The chemical problem at this site was a mixed one: acidic side chains, which cost energy to take out of water, lay among aromatic and aliphatic groups that favor burial. The surface belonged to a DUF4326 domain-containing protein from Streptomyces, and the binder was a nanobody. All structures and binding outcomes here were predicted from models of the complex, and none was measured.

Target sequence: MSQTRIQRKRTPGWRLADATTNPLGAVIVSRPSRFGNPFTIKDAIEAEWSDPHSACAEMYGEWLRVGTEGGWFNETYRIGKQAFDRRRVLADLHLLRGKDLACTCPLDKPCHADVLLKLANQPEGVA

Starting nanobody: DVQLVESGGGLVQPGGSLRLSCAASESNVRLPVMAWYRQGPGEQRELVAVIIIKKYENYADSVKGRFTISRDNAKNMVYLLMSNLRPEDTAVYYCNRINSEPWGQGTQVTVSS

Predicted complex (target, then binder):
């Protein structure tokens, strides 16, 4: 059974349990999940990026990979009252292992869920 | 594919100001992390300021409160506004993207009385 992205819909009657056939289940990773992307599509559109989905997914991945090393990123970013904490995401990646990941992004667009799928399902025990 | 060209350097007295510019040869439609670095005589290149989108900015402690990074996407430009310059700010200044090579020519800033 391979884990995949699924699209979370906001239509009435949509349910996460109906959207997955994965026996390990699925997890919503869009905001307000702790796994949400603090680098928002809205900010990228306001900054006039022509490919805001790709940019936001790339920044999420670089944030998790690089963190505060060299002064590039902060450990925490805030949207409203919610904090998105890199350390908490990394510590909790094990909760996503083997599961489908749901986000509101269209499946034909890059998404931070792609980053999480890769990170959560890395082989263990590599020296 | 994208070349970055730094400009706006010069000779300035201590306490003075300069605005450096970073021009891309083509529009960058992705949302890169852009940065300014500097390299003083006999020193290693160091990160000075970072801009993420137009919302998040980070600065080296030595320049915080004096330098401001910004960008203008309509002009495809990144800027570094340097205020209250000190002799230790003397360096060649470079703009770049995270994990990107090669470096440009840079622009020389000299702070001297």
């Amino acid at each position: 059974m391979s884990q995949t992205r699924i699209q979370r819909k906001r239509t009435p009657g949509w349910r996460l349990a109906d959207a997955t056939t994965n026996p390990l289940g699925a997890v919503i990773v869009s905001r307000p999940s702790r796994f949400g992307n603090p680098f928002t599509i809205k900010d990228a559109i306001e900054a006039e990026w022509s490919d805001p989905h790709s940019a936001c997914a790339e920044m999420y991945g670089e944030w998790l990979r690089v963190g505060t090393e060299g002064g590039w990123f902060n450990e925490t970013y805030r949207i409203g009252k919610q904090a998105f904490d890199r350390r908490r995401v990394l510590a909790d990646l094990h909760l996503l292992r083997g599961k489908d990941l749901a986000c509101t992004c269209p499946l034909d667009k890059p998404c931070h869920a792609d980053v999480l799928l890769k990170l959560a399902n890395q082989p263990e025990g590599v020296a | 594919d994208v070349q970055l060209v730094e400009s706006g350097g010069g000779l300035v007295q201590p306490g003075g100001s300069l605005r450096l510019s970073c021009a891309a040869s083509e529009s960058n439609v992705r949302l890169p992390v852009m940065a300014w670095y500097r390299q003083g005589p006999g020193e290693q290149r160091e990160l000075v300021a970072v801009i993420i989108i137009k919302k998040y900015e980070n600065y080296a402690d030595s320049v915080k409160g004096r330098f401001t990074i910004s960008r203008d996407n309509a002009k495809n430009m990144v800027y570094l506004l340097m205020s209250n310059l000190r002799p230790e700010d003397t360096a060649v200044y470079y703009c770049n993207r995270i994990n990107s090579e090669p470096w440009g020519q840079g622009t020389q800033v000299t702070v001297s009385s």

Numbering ran sequentially along each chain, with no antibody scheme applied. Each mutant carried one replacement in the template, meaning the best nanobody up to that point.

M34A shortened a CDR1 methionine that had no steady contact with the target. The mutant was predicted to bind more weakly than the template and was set aside. It gave no reliable pose, so its contacts could not be read. This position usually points into a nanobody's core, and alanine may have left a cavity beneath the loop.

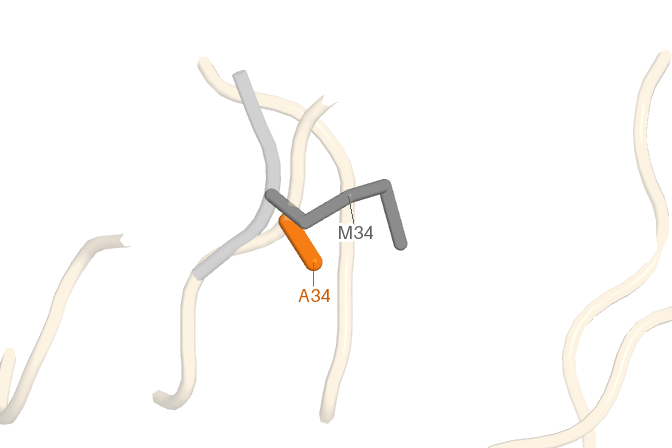
M34A laid onto the earlier pose, with the old side chain gray and the new one orange; target residues, blue in these close-ups, are too distant to be drawn here. Throughout, dashed lines are the polar contacts of just the one model drawn; only those that persist from model to model count as bonds in the text.

I53F enlarged a CDR2 isoleucine that lay against target A47 and M59. Grafting it onto the template greatly improved the modelled grip, and the mutant became the template. The ring reached target D43, A44, W49, A55, C56 and M59, while binder V33 also met M59. Phenylalanine probably filled a largely nonpolar hollow between two helical stretches that isoleucine had only partly occupied.

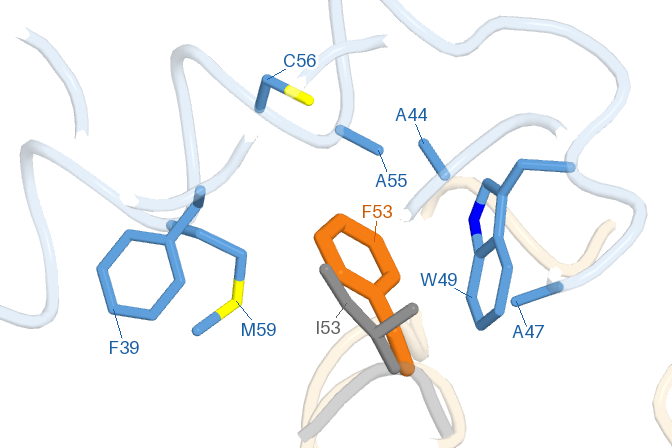
I53F with target F39, A44, A47, W49, A55, C56 and M59.

V29F put a ring on a CDR1 position that had no consistent partner on the target. The computed interface was about as stable as before, so the valine stayed. Phenylalanine found no steady contact either, and presumably had nothing to bury itself against in this pose.

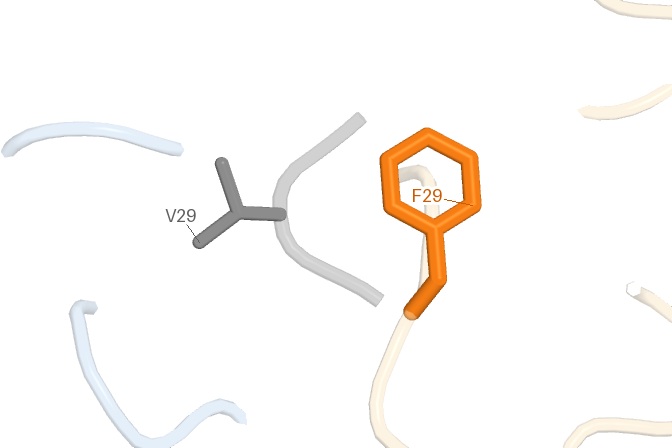
V29F with the old binder laid onto the new pose and no target residue near enough to draw.

P32V replaced a CDR1 proline resting on target W49 and M59. The mutant came out as a likely tighter binder and took over as the template. Valine kept both partners and added target A55. Elsewhere, binder V29 reached target S54, binder F53 met target F39, and binder Y37 hydrogen-bonded to target W72, although binder L47 and N58 each gave up a contact. Removing the proline ring may have let the loop settle against the helix while keeping the position nonpolar.

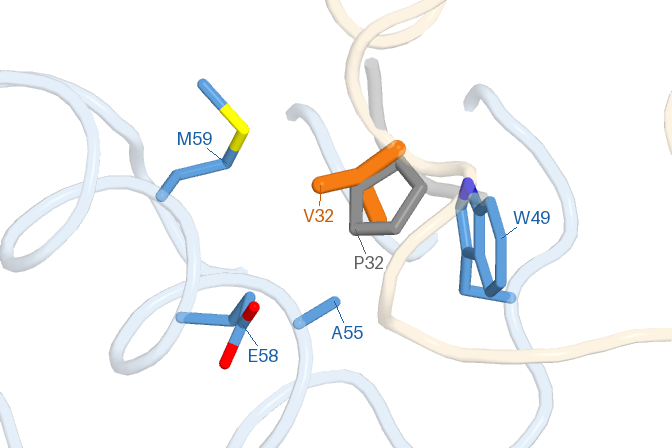
P32V with target W49, A55, E58 and M59.

N99D introduced a negative charge in CDR3, where asparagine had only grazed target R65. This replacement was expected to improve binding and joined I53F and P32V in the template. Aspartate formed a salt bridge with R65, which apparently outweighed the nearby like charge of target E62. Binder V29 also gained target E58, while the new Y37 and F53 contacts from the preceding mutant lapsed.

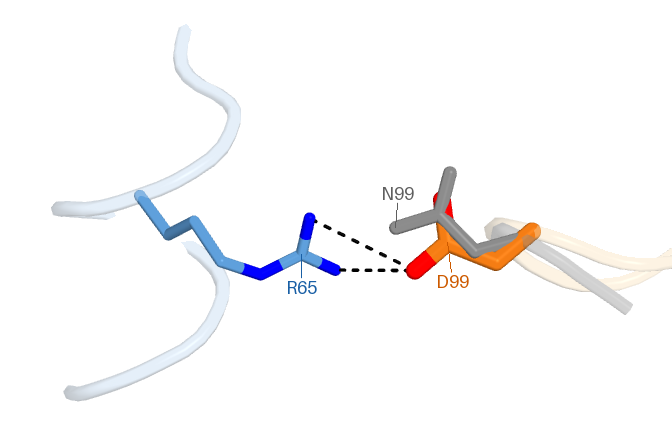
N99D with target R65.

R30K exchanged one cation for another in CDR1, where arginine had barely reached target E58. Predicted binding was on par with the template, and arginine was retained. Lysine lay against E58 and made a salt bridge to it. An exposed ion pair may earn little more than it costs in lost hydration and side-chain freedom.

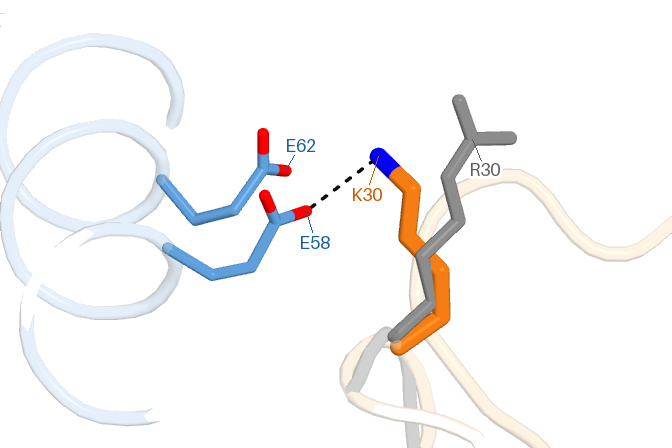
R30K with target E58 and E62.

V29I added one carbon to a valine that by then sat against target S54, A55 and E58. The replacement loosened the modelled grip and was dropped. Isoleucine kept all three partners and also touched target W49, so the contacts did not account for the decline. The extra bulk may have been awkward where the loop now met the helix.

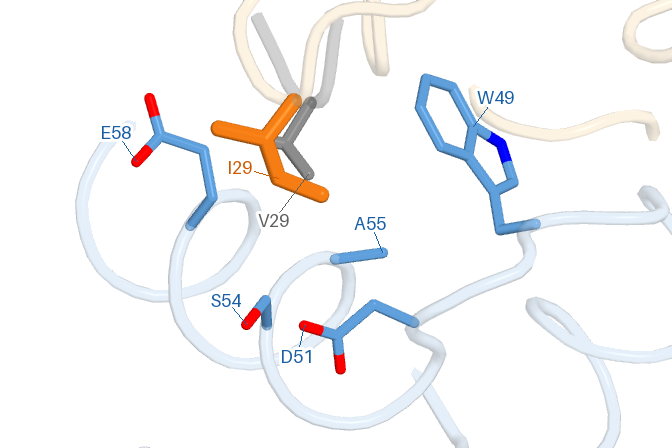
V29I with target W49, D51, S54, A55 and E58.

I52R placed a charge on a CDR2 position nestled among target F39, M59 and F73. The predicted interface was much less stable, and isoleucine stayed. Arginine retained M59 and F73 and hydrogen-bonded to the backbone of target W72, but lost F39, and several surrounding contacts rearranged. A backbone hydrogen bond was probably poor payment for bringing a guanidinium group into such greasy surroundings.

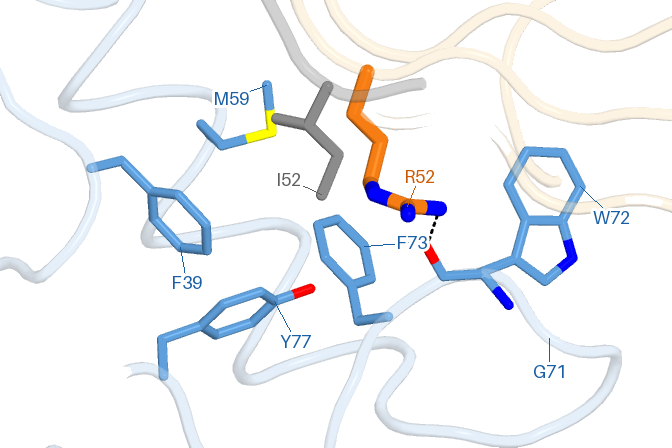
I52R with target F39, M59, G71, W72, F73 and Y77.

V29F was then tried on the current template, where the valine had target S54, A55 and E58 as neighbors. This time the mutant was computed to be a looser binder, and it was not kept. The ring touched the same residues and gained no others. Bulk that had been harmless away from the target perhaps became a burden once the position lay against it.

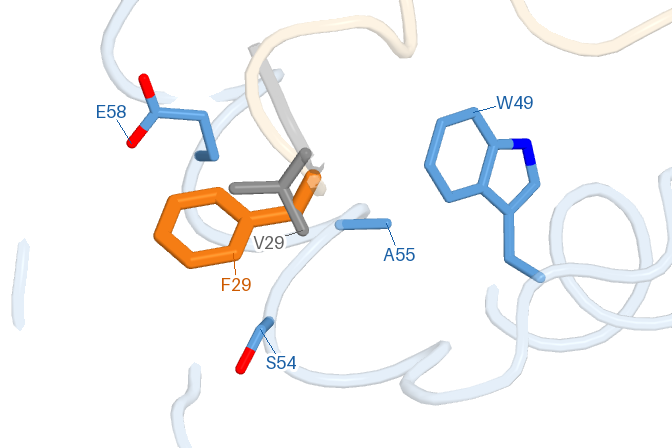
V29F with target W49, S54, A55 and E58.

V50F enlarged a CDR2 valine that lay on target W72. It was expected to worsen binding severely and was discarded. No trustworthy pose emerged, which left the cause uncertain. Binder V33, A35, Y37 and I98 already surrounded that tryptophan, and another ring may have taken the space it needed.

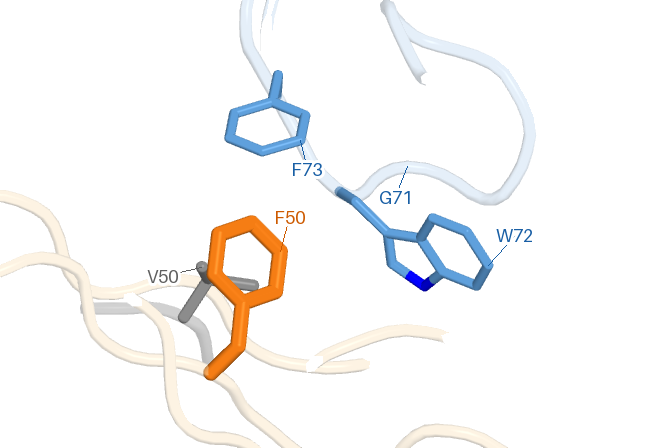
V50F with target G71, W72 and F73.

Y56G removed a CDR2 ring that leaned on target F39 and Y77. The mutant was predicted to bind far more weakly, so tyrosine remained. Glycine made no lasting contact and the pose shifted, with binder V29 leaving the target helix and binder R30, V32 and V33 picking up other partners. The aromatic packing had probably helped fix the nanobody's orientation, and glycine may also have slackened the loop.

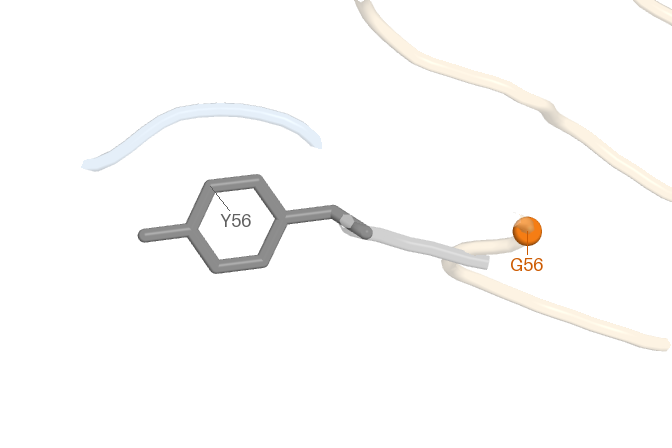
Y56G with the old binder laid onto the new pose and no target residue close enough to appear.

V29T swapped a methyl group for a hydroxyl beside target S54, A55 and E58. The modelled grip weakened, and the template was left alone. Threonine kept S54 and A55 and hydrogen-bonded to E58, while binder I52 lost target M59. The new bond may not have repaid the hydroxyl's desolvation. Together with the larger replacements, this suggested that the position suited something both small and nonpolar.

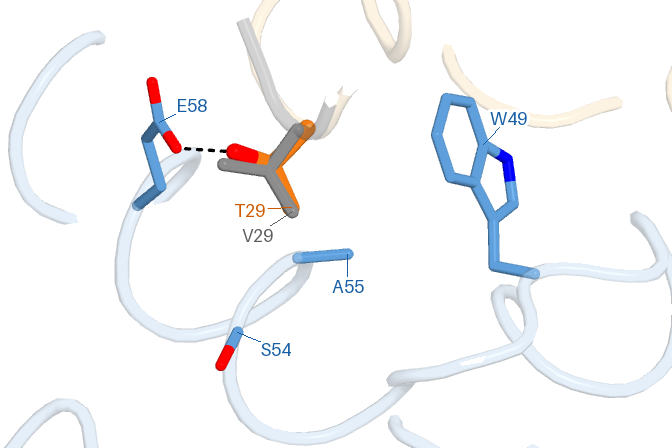
V29T with target W49, S54, A55 and E58.

M34V put a branched side chain in place of the CDR1 methionine, which in this template just brushed target W72. The computed interface was far less stable, and the mutant was abandoned. Valine had no steady target contact, and binder V29 lost target S54, A55 and E58, though binder R30 and F53 each gained a partner. As with alanine, the likeliest explanation was a loss of internal support for CDR1.

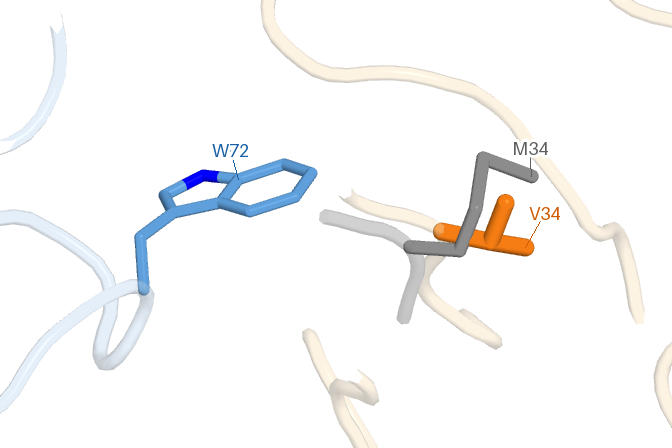
M34V with target W72.

F53L made an aliphatic residue of the ring that contacted target D43, A44, A47, W49, A55 and C56. The prediction was a much looser binder, and phenylalanine was kept. Leucine held the first four partners but did not reach A55 or C56, and binder N58 lost its hydrogen bond to target N74. Hydrophobicity alone seemed insufficient without the length to span the hollow.

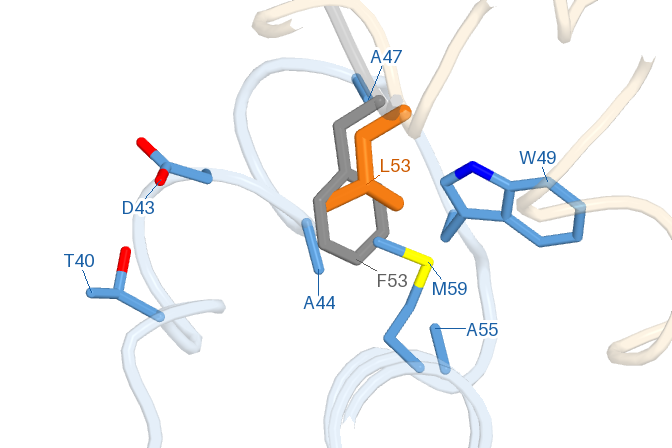
F53L with target T40, D43, A44, A47, W49, A55 and M59.

K54G stripped the side chain from a CDR2 lysine that rested on target A47. This was expected to harm binding greatly and was not carried forward. Glycine scarcely touched A47, and the adjacent binder F53 lost that residue too, while binder N58 traded target N74 for the backbone of target G71 and W72. The lysine had made no salt bridge, so its value may have lain in nonpolar packing and in keeping the turn around F53 firmer than glycine could.

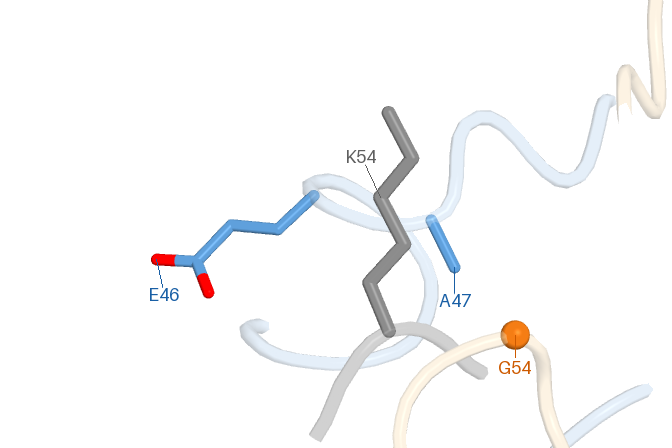
K54G with target E46 and A47.

L31I moved the branch point of a CDR1 leucine that only skimmed target W49. The mutant was predicted to bind much more weakly than the template and was rejected. Isoleucine skimmed W49 in the same way, and the contacts offered no explanation. Branching next to the backbone might have disturbed the loop's shape.

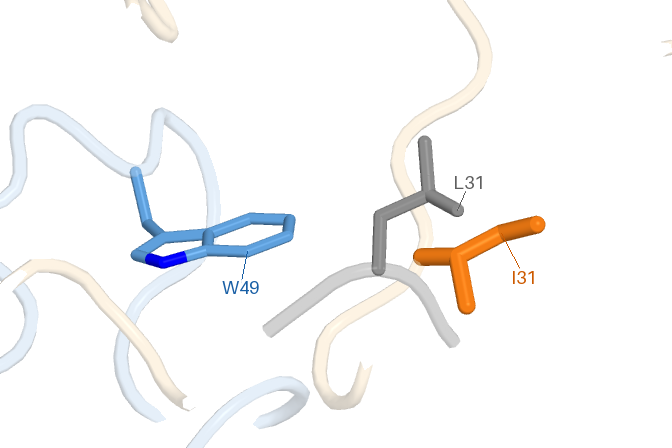
L31I with target W49.

F53I restored the starting residue in place of the ring bridging target D43, A44, A47, W49, A55 and C56. The reversion loosened the modelled grip, though less drastically than leucine had, and the template stood. Isoleucine touched only target D43, A44 and M59, and binder V29 came off the helix while a few contacts formed elsewhere. Both aliphatic residues appeared to underfill the hollow, but the contacts did not explain their order.

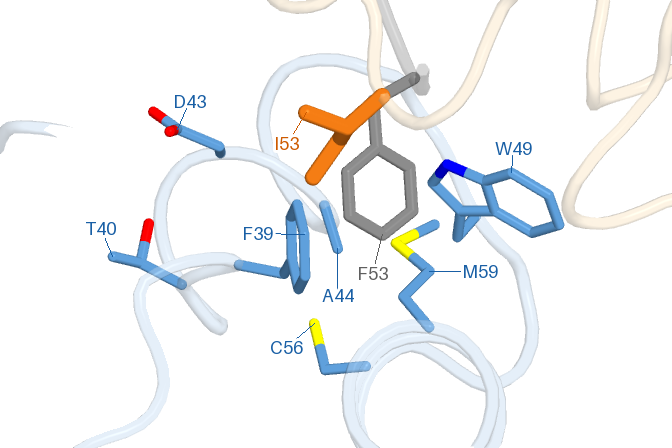
F53I with target F39, T40, D43, A44, W49, C56 and M59.

V33F enlarged a CDR1 valine lodged between target M59 and W72. The interface was predicted to be much less stable, so valine was retained. The ring kept M59 but left W72 for target E58 and E62. Despite some gains elsewhere, binder I52 lost target F39 and binder F53 lost target C56. The ring probably did not fit the valine's space and ended up beside carboxylates, unsettling CDR2 as well.

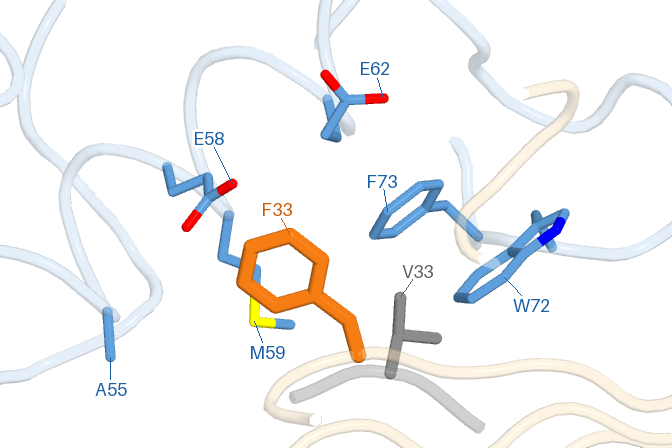
V33F with target A55, E58, M59, E62, W72 and F73.

I98V trimmed one carbon from a CDR3 isoleucine in contact with target V66, W72 and F73. The mutant was computed to be a far looser binder and was not adopted. Valine kept V66 and W72 but no longer reached F73. The missing methyl group had presumably closed a gap in this hydrophobic cluster.

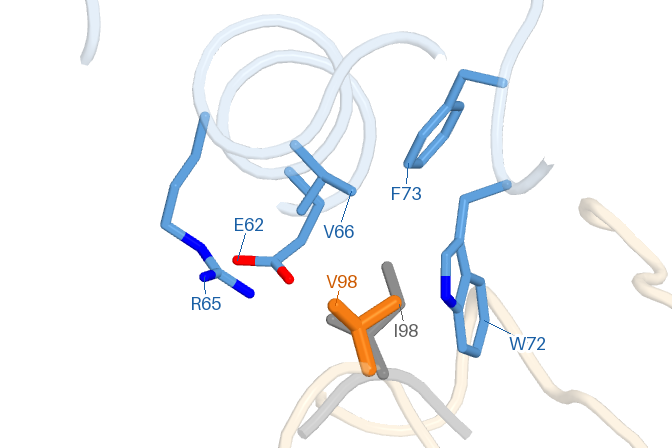
I98V with target E62, R65, V66, W72 and F73.

The best design overall carried I53F, P32V and N99D. It was predicted to bind far better than the starting nanobody, and its interface was modelled with confidence.

Final nanobody: DVQLVESGGGLVQPGGSLRLSCAASESNVRLVVMAWYRQGPGEQRELVAVIIFKKYENYADSVKGRFTISRDNAKNMVYLLMSNLRPEDTAVYYCNRIDSEPWGQGTQVTVSS

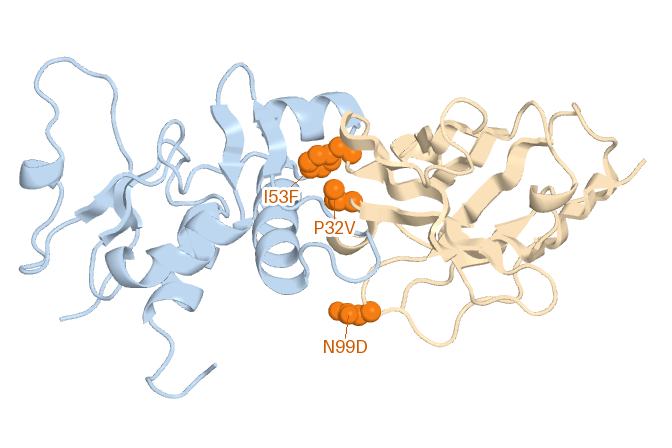
The final complex, with the target pale blue, the binder pale orange and the side chains that differ from the start shown as orange spheres.

Taken together, the predictions favored closely fitted nonpolar packing in two regions. In the hollow bounded by target A44, W49, A55 and C56, they favored phenylalanine at binder position 53, with valine at 32 and a small nonpolar residue at 29 along the adjoining helix. Around target F39, M59, W72 and F73, they favored valines at binder positions 33 and 50, isoleucines at 52 and 98, and the ring of Y56 against target F39 and Y77. Binder M34, L31 and K54 were best left alone, probably because they shaped the loops.

Charge was favored at the edge, where binder D99 paired with target R65; binder K55 also paired with target D43, though that was never tested. The predictions disfavored rings in the valine positions beside target W72, a cation at binder position 52, glycine at 54 or 56, and shortening 53 or 98. An added salt bridge or hydrogen bond to target E58 brought no predicted gain.